Biochemist: What is the target, and where on it are we looking?

Structural biologist: It is an ankyrin repeat domain-containing protein from Enterobacteriaceae, possibly just one domain of it. The site is mostly loops, plus a short helical stretch near the amino terminus. All structures and outcomes here are computed predictions, and real binding may differ.

Biochemist: The target sequence is MTPANDVLSKQISELAYKGQWEPLLNVLENYPSFINAASEKGYTPLHQAAWHGAKRPVIGKLLRMGADKTLATYNKLQTPLDIALEKNR

The starting binder, a nanobody, is QVQLQESGGGLVQPGGSLRLSCAASGSIGSILRMGWYRQAPGKQREPVAISDSNGNTHYAEPVKGRFTISRDNAQNKVYLQMNSLKPEDTAVYYCWLYAPGSVPPSWGQGTQVTVSS

Numbering runs sequentially along each chain, with no antibody scheme. Mutations are made in the binder, on the best design so far, which we call the template. What happens with arginine 33 to phenylalanine in CDR1 and tyrosine 98 to glutamate in CDR3?

Structural biologist: That design ranks lower. Neither it nor the starting nanobody has a reliable predicted placement on the target, so contacts cannot explain why.

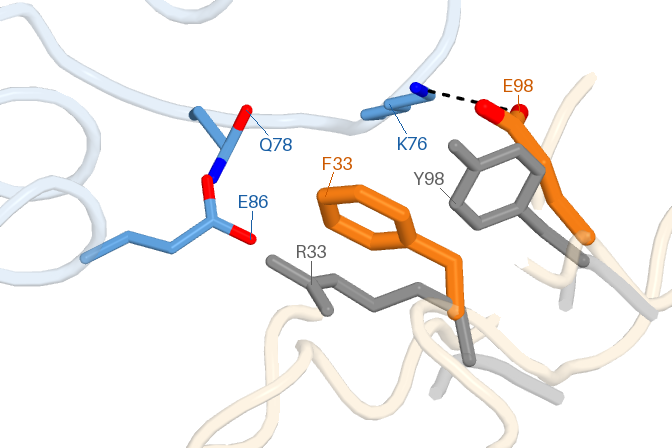
Arginine 33 to phenylalanine and tyrosine 98 to glutamate near target Lys76, Gln78 and Glu86, with the old binder overlaid on the new pose (old side chains gray, new orange, target residues blue). The close-ups each come from a single predicted structure, whose polar contacts are dashed; the text follows the consensus of the predictions, so the two can differ.

Biochemist: And glycine 101 to isoleucine with valine 103 to phenylalanine, both in CDR3?

Structural biologist: The ranking is about the same. The loop gains hydrophobic bulk, but its placement remains uncertain.

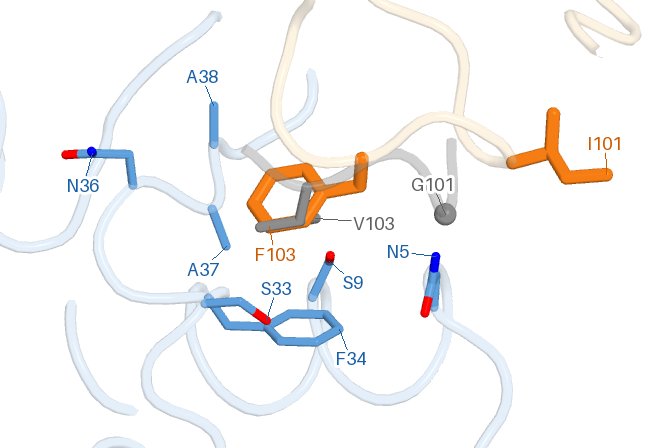
Glycine 101 to isoleucine and valine 103 to phenylalanine, with target Ser33, Phe34 and Asn36.

Biochemist: What about tyrosine 98 to histidine alone?

Structural biologist: It is computed to be unfavorable. Histidine offers a smaller, more polar ring, though without a dependable pose I cannot say what is lost.

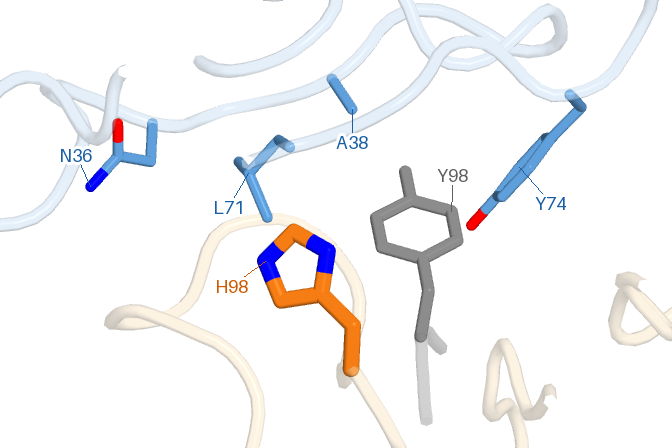
Tyrosine 98 to histidine, with target Ala38, Leu71 and Tyr74.

Biochemist: Tryptophan 96 to tyrosine with tyrosine 98 to glutamine?

Structural biologist: This ranks lower too. Both mutations reduce the aromatic surface of CDR3, but there are still no trustworthy contacts to compare.

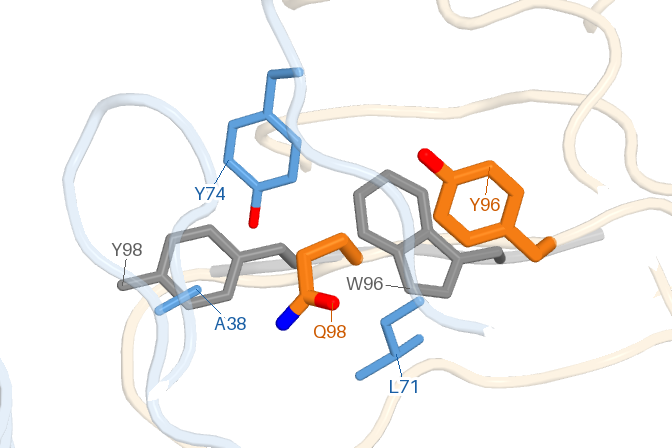
Tryptophan 96 to tyrosine and tyrosine 98 to glutamine, with target Ala38, Leu71 and Tyr74.

Biochemist: In CDR2, how does isoleucine 50 to tryptophan fare?

Structural biologist: Lower than the template. The much larger side chain leaves the pose unresolved, and we keep the starting sequence.

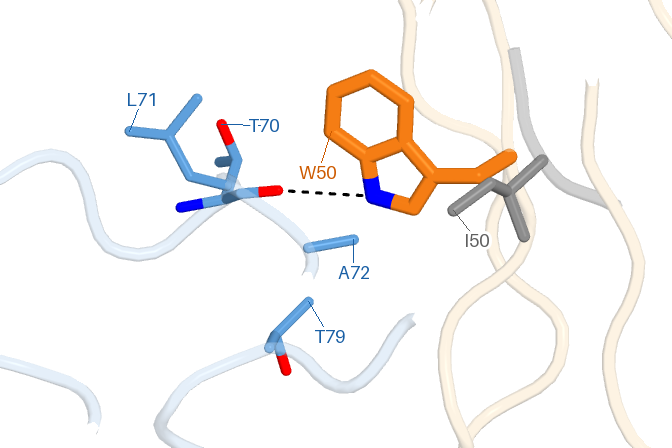
Isoleucine 50 to tryptophan near target Leu71 and Ala72, with the old binder overlaid on the new pose.

Biochemist: Take tyrosine 59 to arginine in CDR2 and proline 100 to arginine in CDR3.

Structural biologist: The pair ranks far higher and becomes the template. A credible pose emerges, with Arg59 grazing the target's Leu77 and Arg100 brushing its Asp6. A positive charge could suit that aspartate, but such light contacts hardly explain the gain, and neither mutation can be credited alone.

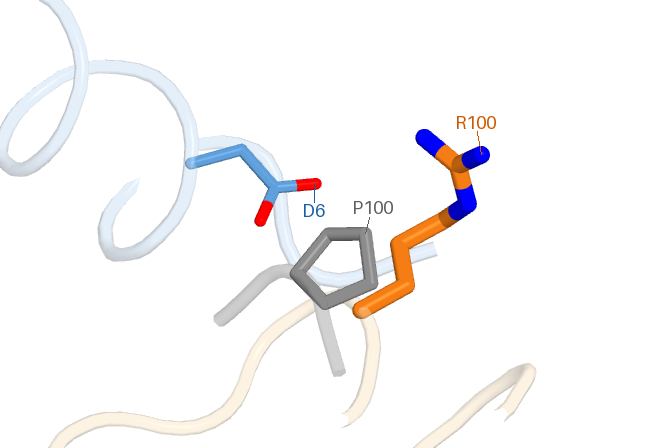
Proline 100 to arginine, with target Asp6.

Biochemist: What of arginine 33 to glutamate with asparagine 54 to aspartate, in CDR2?

Structural biologist: They are computed to be strongly unfavorable. In the template, Arg33 hydrogen-bonds to the backbone of target Glu40 and rests against target Tyr74, while Asn54 has no consistent partner. The mutant has no reliable pose, perhaps because added negative charge is repelled near Glu40.

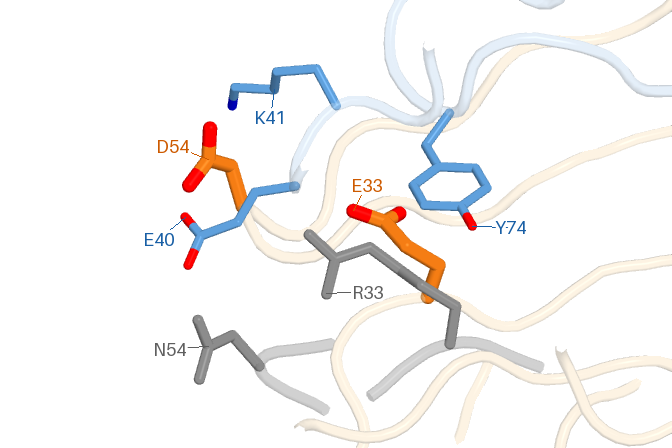
Arginine 33 to glutamate and asparagine 54 to aspartate, with target Glu40, Lys41 and Tyr74.

Biochemist: And isoleucine 50 to methionine?

Structural biologist: It ranks much lower. Ile50 sits against the target's Tyr74 and Leu77, and with methionine the placement becomes uncertain. Both side chains are hydrophobic, so I infer that isoleucine's compact, branched shape matters.

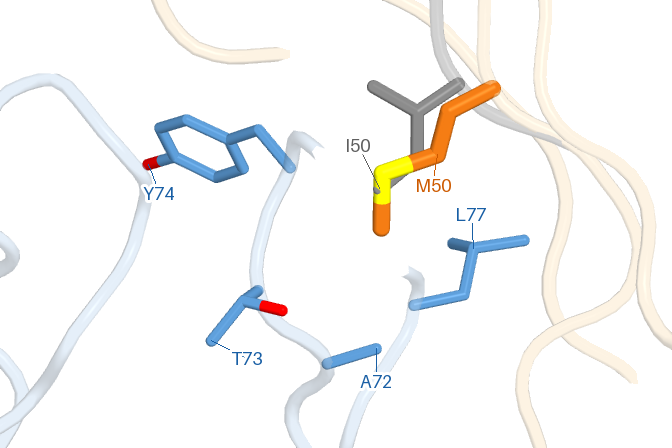
Isoleucine 50 to methionine, with target Tyr74 and Leu77.

Biochemist: How about histidine 58 to valine in CDR2, together with valine 103 to proline?

Structural biologist: This design ranks far higher and is our new template. His58 contacts target Tyr74, Asn75 and Leu77 and hydrogen-bonds to the Asn75 backbone, whereas Val58 keeps only Leu77, a natural hydrophobic partner. Val103 touches target Phe34, and Pro103 adds Ser33.

Elsewhere, the binder's Tyr98 gains packing and a hydrogen bond to the backbone at target Ala38, and its Pro105 meets Leu71, although its Gly101 loses a backbone hydrogen bond to Asp6. Proline may stiffen CDR3 in a useful shape, but the two mutations share the result.

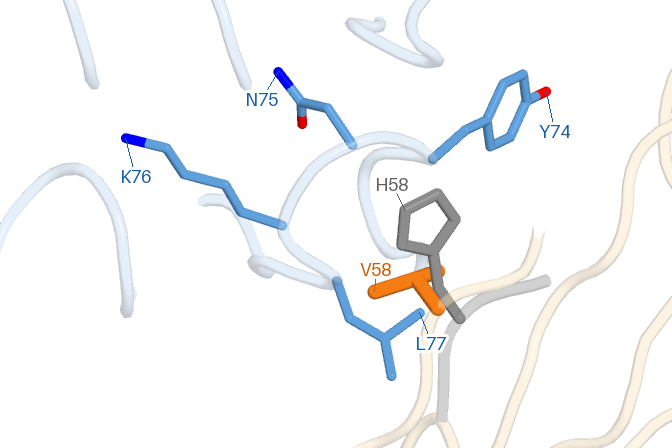
Histidine 58 to valine, with target Tyr74, Asn75 and Leu77.

Biochemist: What does proline 103 to lysine do?

Structural biologist: It lowers the ranking. Lysine still reaches target Phe34 but lets go of Ser33, and the binder's Gly101 regains its bond to Asp6. That bond apparently cannot make up for losing proline's fit or rigidity.

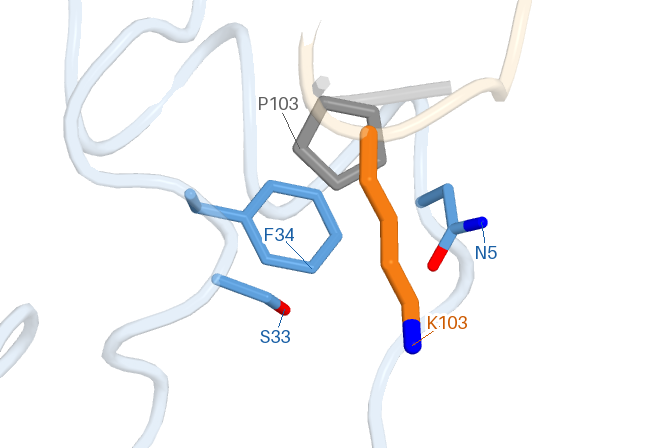
Proline 103 to lysine, with target Ser33 and Phe34.

Biochemist: Arginine 33 to leucine with isoleucine 50 to leucine?

Structural biologist: The combination is computed to be very unfavorable. Leu33 keeps target Tyr74 but cannot hydrogen-bond to the Glu40 backbone. Leu50 still touches Tyr74 and Leu77, yet the binder shifts. Different branching could be responsible, though either mutation may contribute.

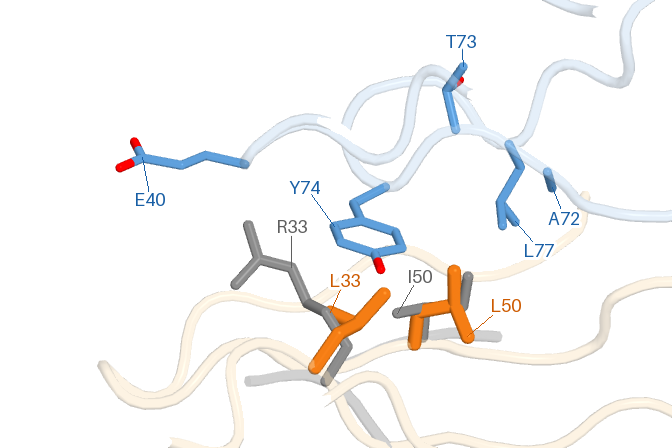
Arginine 33 to leucine and isoleucine 50 to leucine, with target Glu40, Tyr74 and Leu77.

Biochemist: Consider valine 58 to aspartate with proline 103 to serine.

Structural biologist: That ranks far below the template, and no convincing pose remains. Polar side chains probably make poor substitutes for Val58 against target Leu77 and Pro103 against target Ser33 and Phe34.

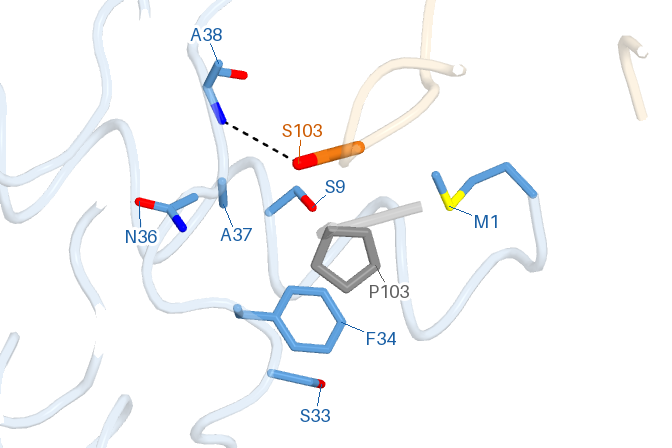
Proline 103 to serine, with target Ser33 and Phe34.

Biochemist: Within CDR3, what about glycine 101 to methionine and proline 104 to isoleucine?

Structural biologist: They rank lower. Gly101 only skims target Met1, Asn5 and Asp6, while Met101 leans on Thr2. Either residue at 104 just grazes target Ser33. The binder's Arg100 stops packing against Asp6, suggesting that the altered loop sits less well.

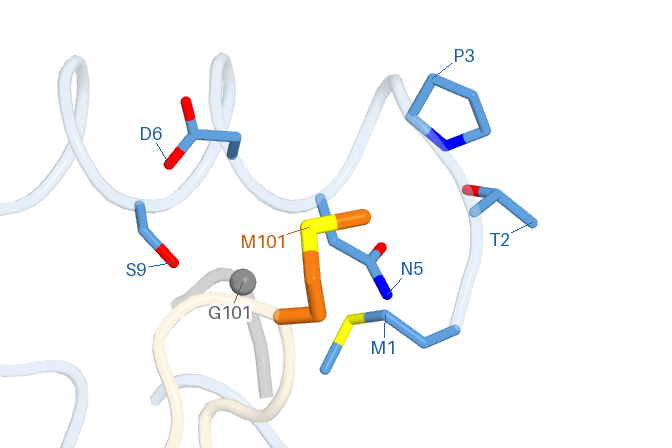
Glycine 101 to methionine, with target Thr2, Asn5 and Asp6.

Biochemist: And arginine 33 to histidine with valine 58 to tyrosine?

Structural biologist: The ranking falls sharply. His33 keeps target Tyr74 without the Glu40 hydrogen bond. Tyr58 adds Asn75 to its Leu77 contact, and the binder's Tyr98 gains Tyr74. However, its Arg100 no longer packs against Asp6, nor its Pro105 against Leu71. The new rings may gain local contact at the expense of the overall fit.

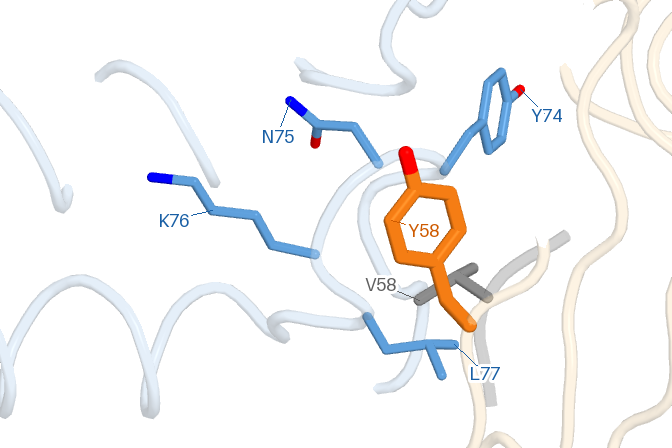
Valine 58 to tyrosine, with target Asn75 and Leu77.

Biochemist: How does arginine 33 to leucine do with arginine 100 to asparagine?

Structural biologist: It is computed to be strongly unfavorable. Besides Arg33's contacts with target Glu40 and Tyr74, the template has Arg100 lying against target Asp6 in a salt bridge. Short, neutral asparagine cannot form one, which may partly explain why the pose becomes unreliable.

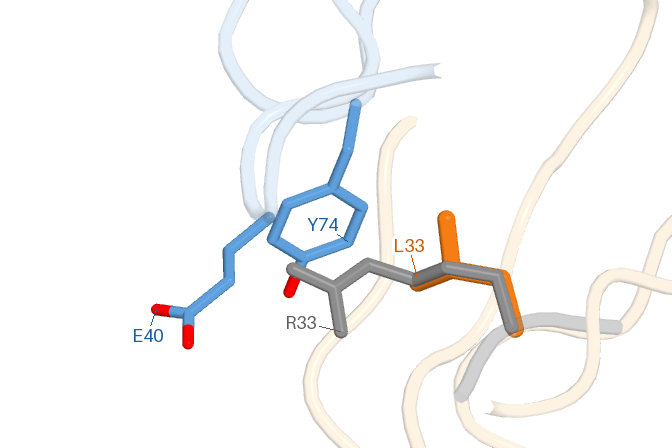
Arginine 33 to leucine, with target Glu40 and Tyr74.

Biochemist: What about arginine 33 to alanine?

Structural biologist: It ranks far higher and becomes the template. Alanine gives up the hydrogen bond to the Glu40 backbone but still touches target Tyr74. Meanwhile, the binder's Leu32 gains contact with Glu40, its Ile50 with Ala72 and its Tyr98 with Ala37. I infer that a small side chain lets the neighbors settle closer, and that the hydrogen bond is dispensable. The larger replacements might not leave that room, though each comes with a second mutation.

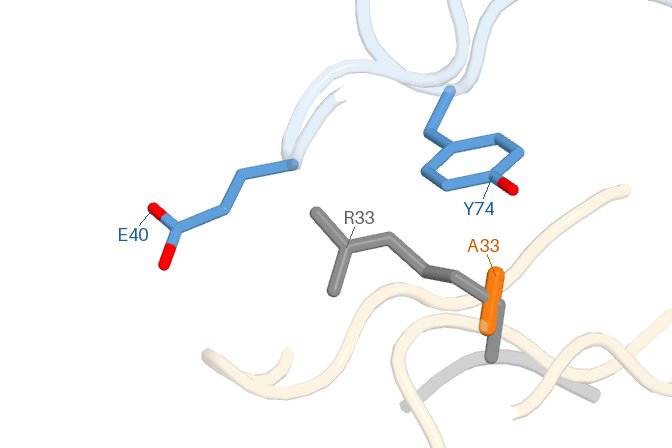
Arginine 33 to alanine, with target Glu40 and Tyr74.

Biochemist: Which design is best overall?

Structural biologist: That one, which ranks far above the start and has a confidently predicted interface. It carries Ala33, Val58, Arg59, Arg100 and Pro103, and its sequence is QVQLQESGGGLVQPGGSLRLSCAASGSIGSILAMGWYRQAPGKQREPVAISDSNGNTVRAEPVKGRFTISRDNAQNKVYLQMNSLKPEDTAVYYCWLYARGSPPPSWGQGTQVTVSS

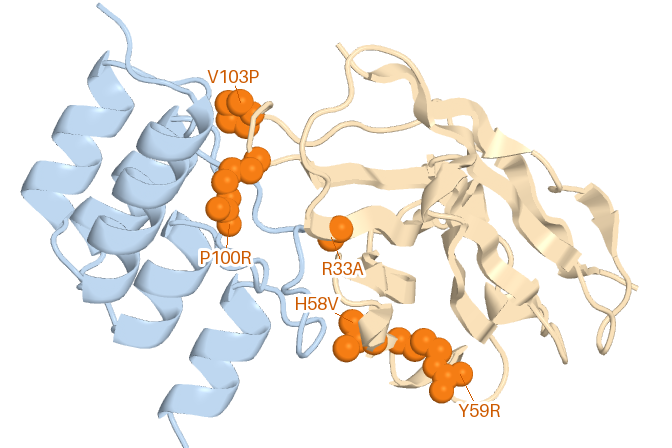
The final complex, with the target pale blue, the binder pale orange and side chains that differ from the start as orange spheres.

Biochemist: So what does this target want from a binder?

Structural biologist: The predictions favor compact hydrophobic side chains around its Tyr74 and Leu77, supplied by the binder's Ala33, Ile50 and Val58, with framework Pro47 alongside. Target Leu71 is covered by Tyr37, Trp96, Pro105 and Trp107, and framework Arg45 forms a salt bridge with target Asp68.

In CDR3, they favor Tyr98 for packing and hydrogen bonding at target Ala38, and Pro103 against target Phe34. Gly101 hydrogen-bonds through its backbone to target Asn5 and Asp6. Arg100 lies along target Asp6, Ser9 and Lys10, and its salt bridge is now with Glu40, despite Lys10's like charge nearby.

They argue against reshaping Ile50, replacing Tyr98 or putting lysine at 103. Bulk at 33 also looks costly, as, less certainly, do acidic residues at 33 or 58 and the loss of Arg100. Fit across the whole site appears to matter more than any single hydrogen bond.